# Reviewing a minibinder against an Acidobacteriota hydrogenase maturation protease

The starting design was a helical minibinder of 75 residues, set against a hydrogenase maturation protease from an Acidobacteriota bacterium. All structures and outcomes described here were computed, and none was verified by experiment.

Target sequence, possibly one domain of the protein: MIEKPIVVAALGSPMASDDAVGLHLLKKMDTFSGNIEKKFWADVDGLTLAQELMDLEHRAVFLIDCADMGIPPGETRTFNQNALKLSSSSVSTHGFGVQEALQLVSALGCSIDARIYGVQPFDCSPSTRMTSEMEARFPAILLACRKSIEAFILEKTCA

Starting binder: MDEMDENYKEIEENEKLFPNDPYFKKITKIIKRLYKRIIKLEKENPDDKEEIEEQKNLFKMLIEIYMEYLEELLQ

A model of the two together, with the target as the first chain:
Amino acid sequence: MIEKPIVVAALGSPMASDDAVGLHLLKKMDTFSGNIEKKFWADVDGLTLAQELMDLEHRAVFLIDCADMGIPPGETRTFNQNALKLSSSSVSTHGFGVQEALQLVSALGCSIDARIYGVQPFDCSPSTRMTSEMEARFPAILLACRKSIEAFILEKTCA
Amino acid sequence: MDEMDENYKEIEENEKLFPNDPYFKKITKIIKRLYKRIIKLEKENPDDKEEIEEQKNLFKMLIEIYMEYLEELLQ
């Protein structure tokens, strides 16, 4: 059986300053050590994200997202799907984030294998440009994110 | 009748209000699917209280989003 590619997907808004960082990161990554499908989910709401993820059932999915994780701006964290918990009541929008989308996908009985690479923004105010602080951090984040993706590829293809 | 069941009844009553709004149809369908899975989980795995509570919290979040969106459509 031919194995389906691992999905590497970037989320964000190109109109919201640092919220675009994941989109920019993935655009800079031309080649990988394995069979990869790239997806760019620009300005996708949480319900649409949940539908896209359900269409990827049984796939390995690496998600690059800009999120307030309560850590210093420009820092990054990696989460496995099982480490996500719905613990905040701060939802005041018409949508929800990647964490809620993955929880919904699981609650609806869909099984995907997801890892999330989160980037802490400096600022996500309306702008087509990232903050100068994020721009300064970008080369280091790109290297780290690429390394994390390559580790994910190795893990999912050496079973 | 509890709050979740009352919300579900309202979802069913409103289902056809905006037949040309894809987002309204999507959120309605998803909420209905989640409701049915919570009912099934309560029936088949009543001792899994943490999972049941997590899914009910997710349902409540979706209801809040739904009610805000419905209010915008009714303006």
């Amino acid at each position: 059986m031919i194995e389906k590619p691992i999905v590497v997907a970037a989320l964000g808004s190109p109109m919201a300053s640092d919220d675009a960082v994941g989109l920019h990161l993935l655009k800079k990554m031309d080649t990988f050590s394995g069979n990869i499908e790239k997806k760019f989910w620009a300005d996708v709401d949480g319900l649409t994200l949940a539908q896209e993820l359900m269409d990827l059932e049984h796939r390995a999915v690496f998600l690059i997202d800009c999120a307030d994780m309560g850590i210093p701006p420009g820092e990054t964290r990696t989460f496995n799907q099982n480490a996500l918990k719905l613990s905040s009541s701060s939802v005041s929008t018409h949508g929800f984030g990647v964490q809620e989308a993955l929880q919904l996908v699981s609650a609806l009985g869909c099984s995907i294998d997801a890892r999330i690479y989160g980037v802490q923004p400096f600022d996500c105010s309306p702008s087509t440009r990232m903050t100068s602080e994020m721009e300064a951090r970008f080369p280091a984040i790109l290297l780290a994110c690429r390394k994390s993706i390559e580790a994910f590829i190795l893990e999912k293809t050496c079973a | 009748m509890d709050e979740m069941d009352e919300n579900y009844k309202e979802i069913e009553e409103n289902e056809k209000l905006f037949p040309n709004d894809p987002y309204f149809k999507k959120i309605t369908k998803i909420i209905k699917r989640l409701y049915k899975r919570i009912i099934k989980l309560e029936k088949e795995n009543p001792d899994d209280k943490e999972e049941i509570e997590e899914q009910k919290n997710l349902f409540k979040m979706l209801i809040e989003i739904y009610m805000e969106y419905l209010e915008e459509l009714l303006q």

The binder met the target with its second and third helices. On the second, Y23, K26, I27 and I30 gathered around target L47, with I30 also reaching L104. Binder R33, L34 and R37 lay against target L108, and R37 hydrogen bonded to the backbone of A107. On the third helix, Q55 met target A107 and L58 met Q103, while M61, L62 and I65 covered the target's loop residue F96 and nearby H94, E100 and L104.

Each design was built on the running best, initially this one, and compared with it. Mutated positions always refer to the binder.

## L to H at position 58

Binder L58 rested against target Q103. With histidine engineered in its place, the target was predicted to find the binder a much looser partner. No reliable pose emerged, and the mutation was dropped. A rigid, polar ring may have been a poor substitute for leucine where the third helix lay on the target.

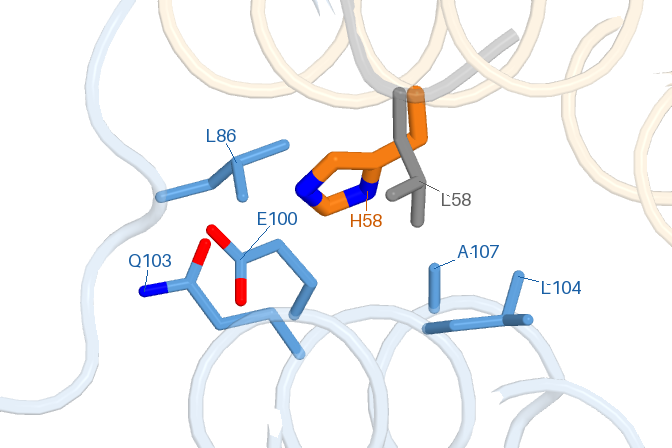
L to H at position 58 near target E100, Q103 and L104, with the old side chain gray, the new one orange and target residues blue. Dashes in these pictures mark polar contacts in a single prediction; the description keeps to bonds found in a majority of the models.

## E to D at position 50

Binder E50 had no lasting contact with the target. As a result of shortening it to aspartate, predicted affinity was neither gained nor lost to any real degree. D50 also stayed clear of the target and kept the negative charge, which probably explains the indifference. The running best retained glutamate.

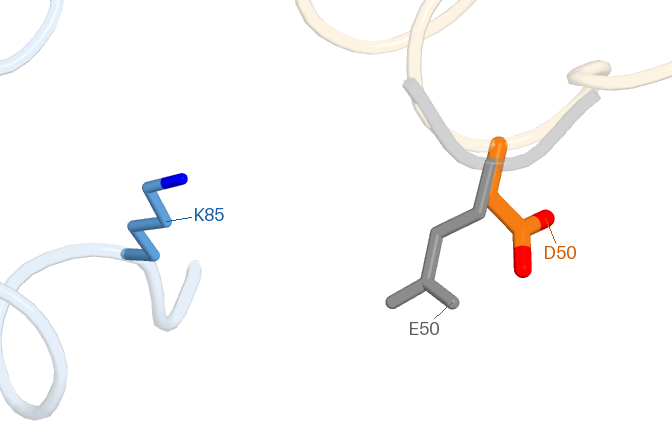
E to D at position 50, shown with target K85.

## Y to M at position 23 and I to D at position 27

Binder Y23 and I27 both leaned on target L47. On this prediction, methionine and aspartate together would make binding weaker, and neither was kept.

M23 had no steady hold on the target, though D27 still met L47. Binder K26 lost L47, while I30 picked up target Q51. Removing an aromatic ring and placing a charge beside a leucine could each have been costly.

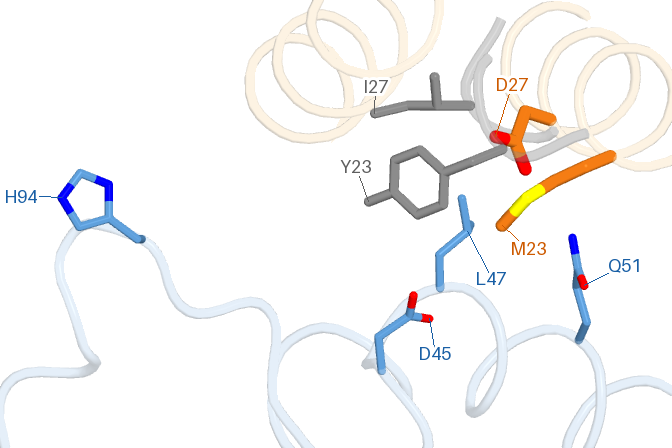
Y to M at position 23 and I to D at position 27, with target D45, L47, Q51 and H94.

## Y to M at position 23

Here methionine alone replaced the tyrosine that lay against target L47. In the modelling, the mutation appeared to compromise binding severely, and it was discarded. The binder had no convincing placement, suggesting that a flexible hydrophobic chain could not stand in for the ring. The contacts did not explain why the version with D27 had suffered less.

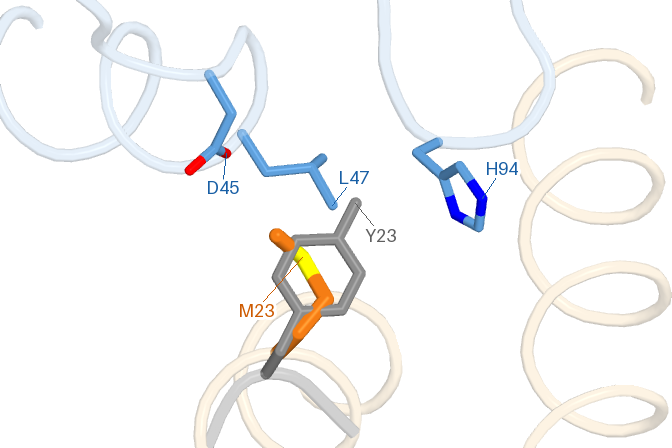
Y to M at position 23, with target D45, L47 and H94.

## Y to R at position 23 and I to L at position 27

The same binder neighbors of target L47 became arginine and leucine. Predicted binding with this pair worsened, so the starting design remained the running best.

L27 preserved contact with L47, but R23 found no stable partner, and binder I30 slipped off L47. Losing tyrosine was again a plausible cause, although the leucine was never tested separately.

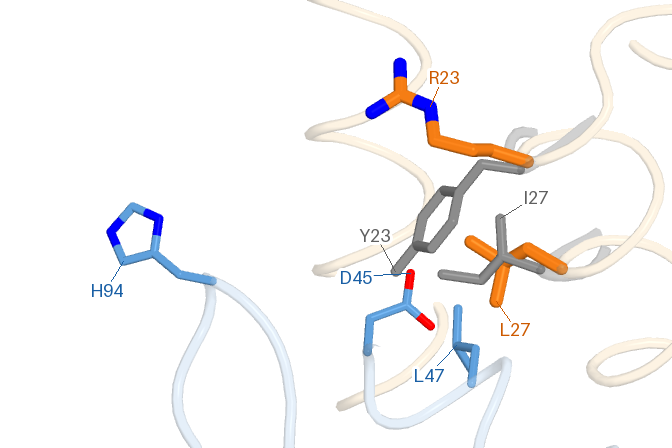
Y to R at position 23 and I to L at position 27, with target D45, L47 and H94.

## L to V at position 34 and N to L at position 57

Binder L34 sat against target L108, whereas N57 made no consistent contact. Given both mutations, the binder was expected to be a far looser partner for the target, and the pair was rejected.

The complex could not be placed with confidence. Valine is shorter than leucine and less comfortable in a helix, so it may have fitted poorly against L108, but L57 could have shared the blame.

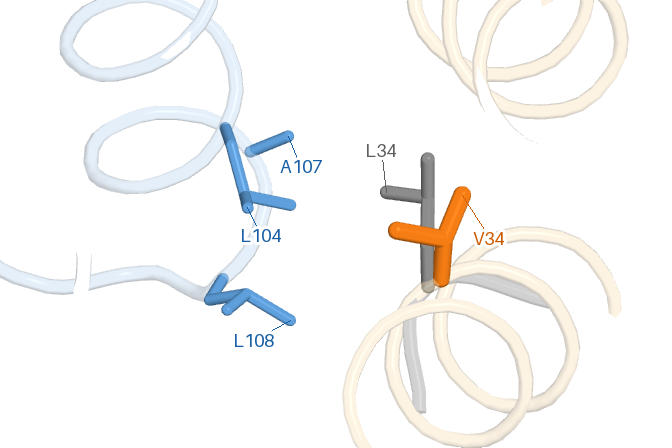
L to V at position 34, with target L104, A107 and L108.

## Y to K at position 23 and R to Y at position 33

Binder Y23 touched target L47, and R33 touched L108. As a result of these two mutations, a great deal of computed affinity was lost, and neither went forward.

There was no dependable pose to inspect. The outcome matched the other designs lacking Y23, which left the effect of tyrosine at position 33 unresolved.

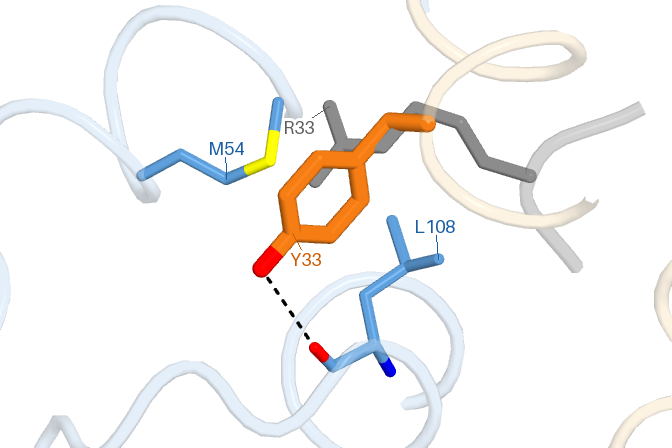
R to Y at position 33, with target M54 and L108.

## I to K at position 65 and E to L at position 72

Binder I65 lay on target H94 and F96, while E72 had no regular partner. On this prediction, lysine and leucine would make binding essentially no different, and they were not adopted.

K65 only grazed H94 and F96, and L72 stayed off the interface. Elsewhere, binder Y23 gained a hydrogen bond to target D45. That bond may have offset the thinner packing, or position 65 may simply have been forgiving.

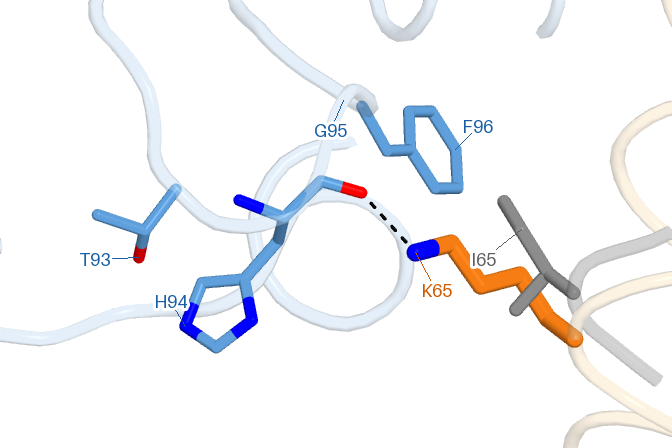
I to K at position 65, with target T93, H94, G95 and F96.

## L to Y at position 34

The binder leucine against target L108 became a tyrosine. According to the model, this appeared to damage binding badly, and leucine stayed. No trustworthy pose was found. A large ring with a polar hydroxyl probably did not fit the hydrophobic space that leucine had occupied.

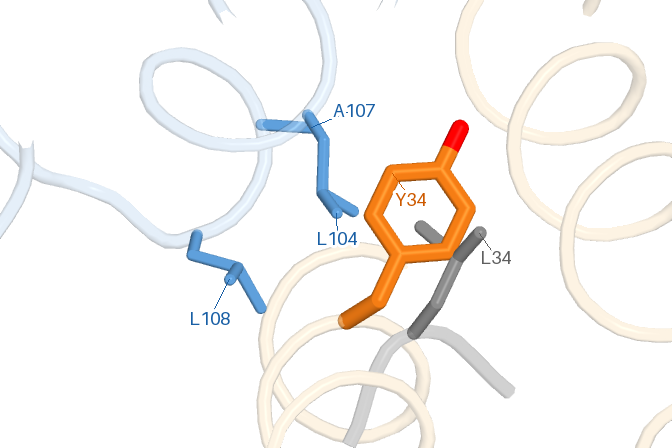
L to Y at position 34, with target L104, A107 and L108.

## I to F at position 30

Binder I30 bridged target L47 and L104. Predicted binding with phenylalanine improved, and this design became the running best.

F30 gave up L47 but kept L104 and added target A50, Q51 and L108. The broad, nonpolar ring seemed to fill space between the two target helices that isoleucine had covered only partly.

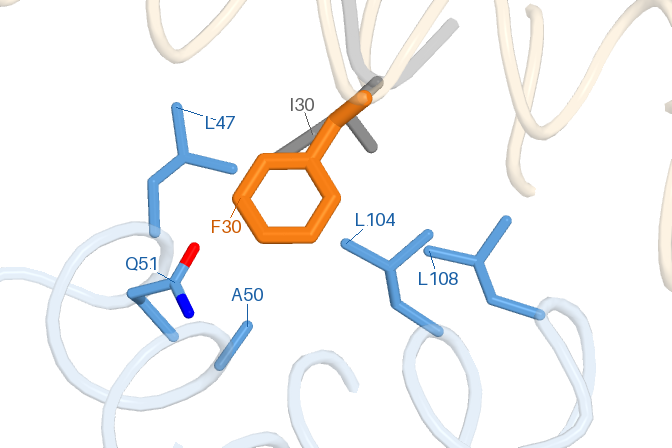
I to F at position 30, with target L47, A50, Q51, L104 and L108.

## Q to M at position 55 and Y to F at position 66

Binder Q55 rested on target A107, and Y66 had no persistent target contact. With both mutations engineered in, the target was predicted to find a tighter partner. They joined F30 in the running best.

M55 still met A107, and F66 remained away from the target. Methionine plausibly suited alanine's methyl group better than a polar amide had, but losing the tyrosine hydroxyl could also have helped the binder's own packing. Neither mutation could be credited alone.

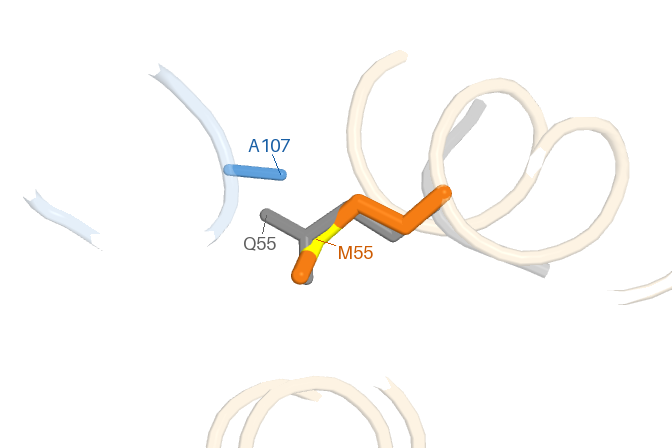
Q to M at position 55, with target A107.

## L to F at position 34

Binder L34, in contact with target L108, was enlarged to phenylalanine. As a result, predicted affinity fell sharply, and the mutation was set aside.

F34 reached target L104, A107 and L108. Binder K26 gained a salt bridge to target D45 and contact with Q51, and F30 reached target M54. However, F30 lost L104, and binder L62 lost F96. The ring apparently won its own contacts by displacing more valuable packing.

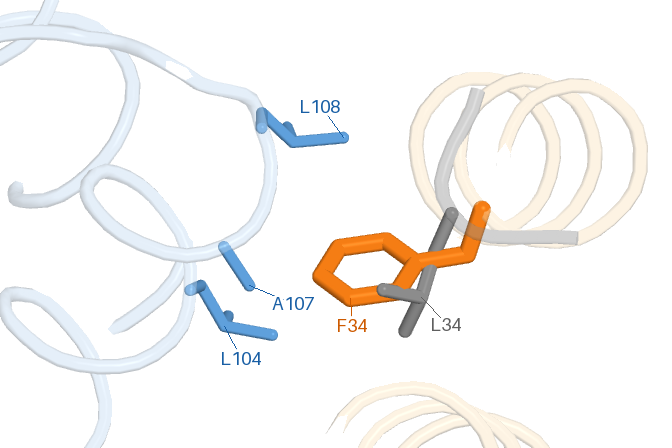
L to F at position 34, with target L104, A107 and L108.

## E to Q at position 51 and E to L at position 54

Binder E51 had no settled contact, while E54 lay against target K85 and formed a salt bridge with it. On this prediction, the two mutations would make binding stronger, and both entered the running best.

Binder Q51 brushed target A107, binder L54 brushed Q103, and Y23 gained packing against target D45. The salt bridge was gone, and these light contacts hardly explained the gain. Shedding negative charge near a site containing target E100 may have helped, but the mutations were not separated.

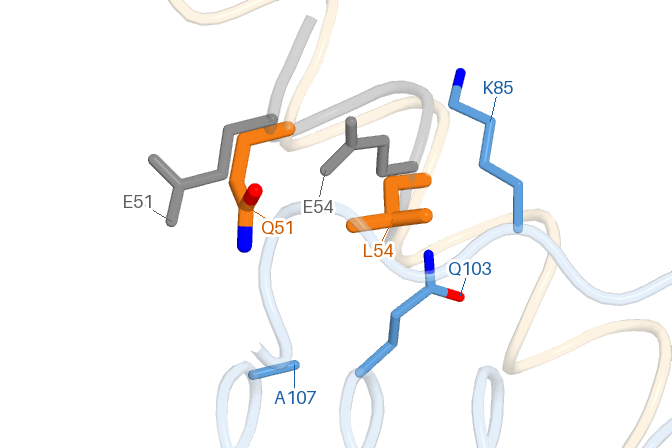
E to Q at position 51 and E to L at position 54, with target K85, Q103 and A107.

## K to L at position 26 and F to H at position 30

Binder K26 touched target L47 and hydrogen bonded to T48, while F30 spanned target A50, Q51, L104 and L108. In the calculation, leucine and histidine together appeared to compromise binding, and the pair was not retained.

L26 lay along target L47, T48 and Q51. H30 met only L47 and L104, and binder M61 lost target F96. The smaller, more polar ring probably filled the space between the helices less well, though this design alone could not establish that.

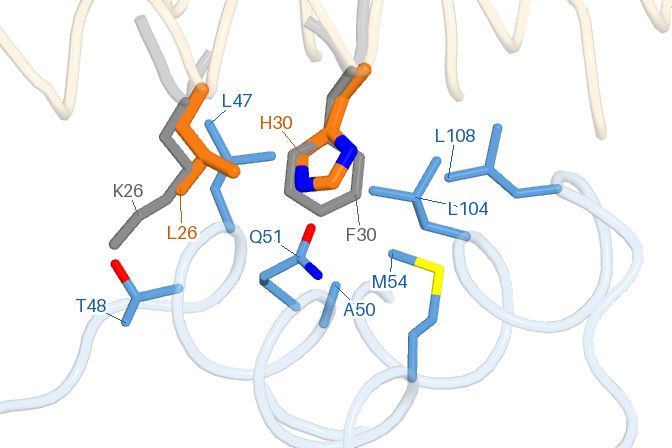
K to L at position 26 and F to H at position 30, with target L47, T48, A50, Q51, M54, L104 and L108.

## E to D at position 68

Binder E68 hydrogen bonded to target H94. Computed binding with aspartate held about level, and the running best kept E68. The shorter side chain preserved the bond and also nestled against H94, so either carboxylate seemed able to serve this loop.

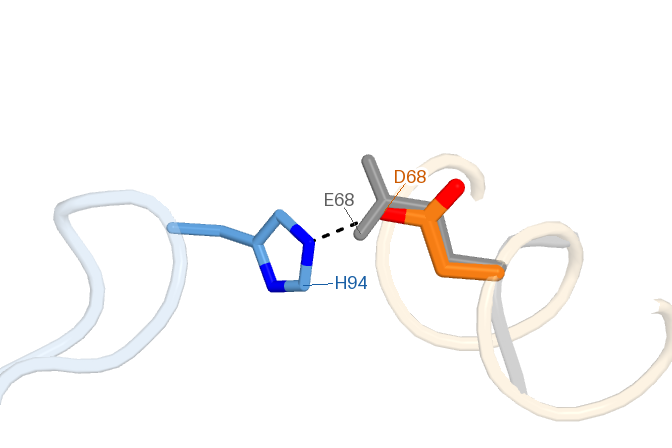
E to D at position 68, with target H94.

## L to F at position 62

Binder L62 sat against target F96 and L104. With phenylalanine there, the target was expected to find a much looser partner, and the mutation was abandoned.

F62 kept both contacts, but binder M61 lost F96 and Y23 lost its hydrogen bond to target D45, which formed a salt bridge with binder K26 instead. The extra bulk likely shifted the binder out of a close fit.

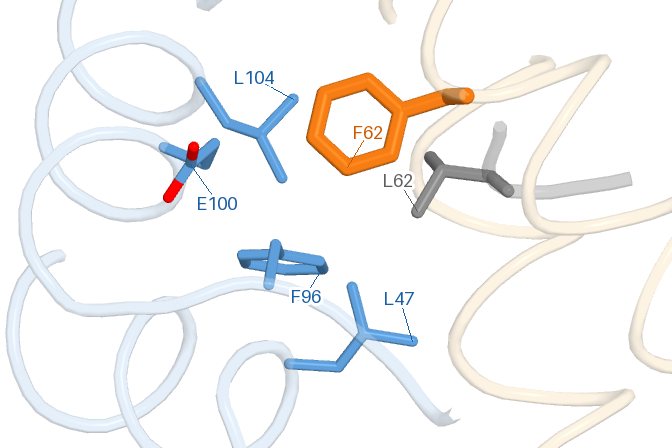
L to F at position 62, with target L47, F96, E100 and L104.

## R to A at position 37

Binder R37 hydrogen bonded to the backbone of target A107 and lay across L108. After truncation to alanine, modelled affinity was neither clearly gained nor lost, and arginine stayed.

A37 only skimmed those residues and could not make the side-chain bond. That bond may have been worth little because water competes well at the edge of an interface.

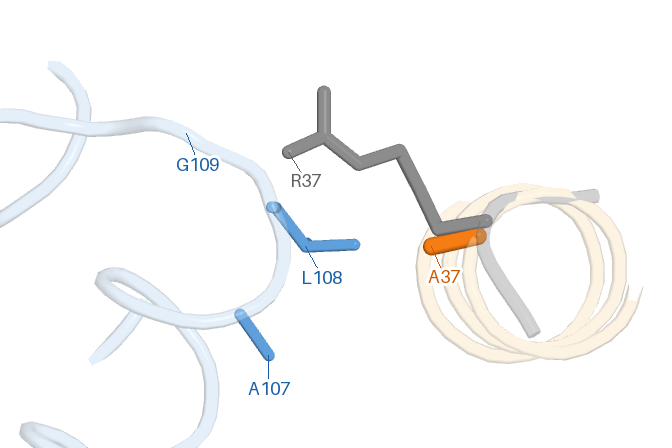
R to A at position 37, with target A107, L108 and G109.

## K to L at position 26

This design changed only binder K26, which touched target L47 and hydrogen bonded to T48. On this prediction, leucine would make binding stronger, and it was carried into the running best.

L26 lost the hydrogen bond but fitted against target L47 and Q51. A compact hydrophobic side chain probably suited L47 better than a charged one. Since the earlier paired design differed from this one only by H30, its setback could now be traced to the histidine.

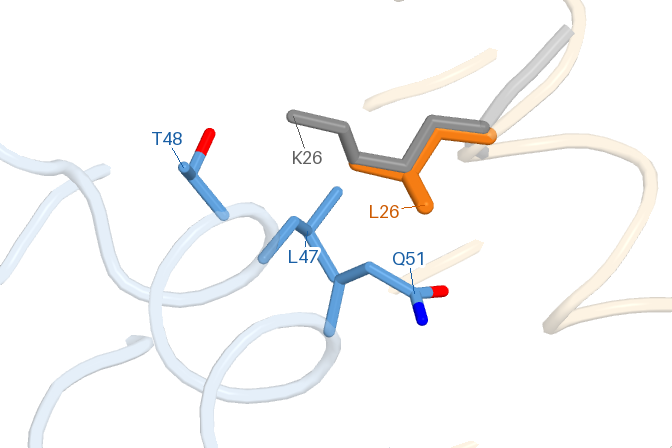
K to L at position 26, with target L47, T48 and Q51.

## L to F at position 34

In the running best, binder L34 now touched both target L104 and L108. Modelled in this setting, phenylalanine appeared to compromise binding heavily, and it was rejected.

F34 added target A107, and binder R33 gained L108. Along the third helix, however, L54 lost target Q103, L58 lost E100 and L62 lost F96. As before, the ring seemed to lever that helix away from its partners.

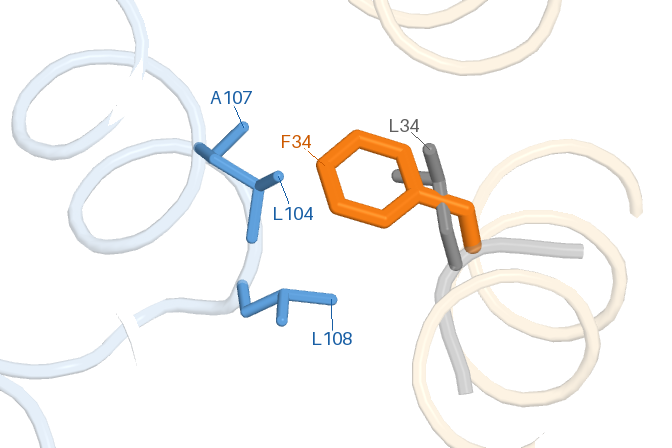
L to F at position 34, with target L104, A107 and L108.

## The overall best design

The best design carried K to L at position 26, I to F at position 30, E to Q at position 51, E to L at position 54, Q to M at position 55 and Y to F at position 66. It was predicted to bind far better than the starting design, with a confidently modelled interface.

Final binder: MDEMDENYKEIEENEKLFPNDPYFKLITKFIKRLYKRIIKLEKENPDDKEQIELMKNLFKMLIEIFMEYLEELLQ

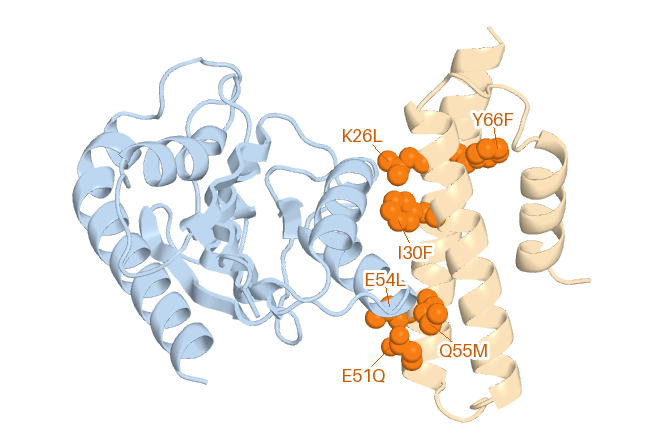
The whole final complex, with the target pale blue, the binder pale orange and the side chains that differ from the start as orange spheres.

## What this target wanted

The predictions favored hydrophobic side chains of the right size over target L47, F96, L104 and L108. Phenylalanine at binder position 30 spanned both target helices, and leucine at 26 covered L47. Tyrosine at 23 lay on L47 and hydrogen bonded to target D45, and every design that replaced it fared worse.

Leucine was preferred at binder positions 34, 58 and 62, with M61 helping to cover target F96. The models argued against aromatic rings at 34 and 62, and against histidine at 30 or 58. Methionine at 55 with phenylalanine at 66 was favored as a pair, as was glutamine at 51 with leucine at 54.

Polar contacts looked more negotiable. Either acidic residue at binder position 68 served target H94, R37 was dispensable, and designs improved despite giving up bonds to target T48 and K85. Above all, the predictions favored preserving the third helix's fit against target F96 and Q103 over adding contacts that disturbed it.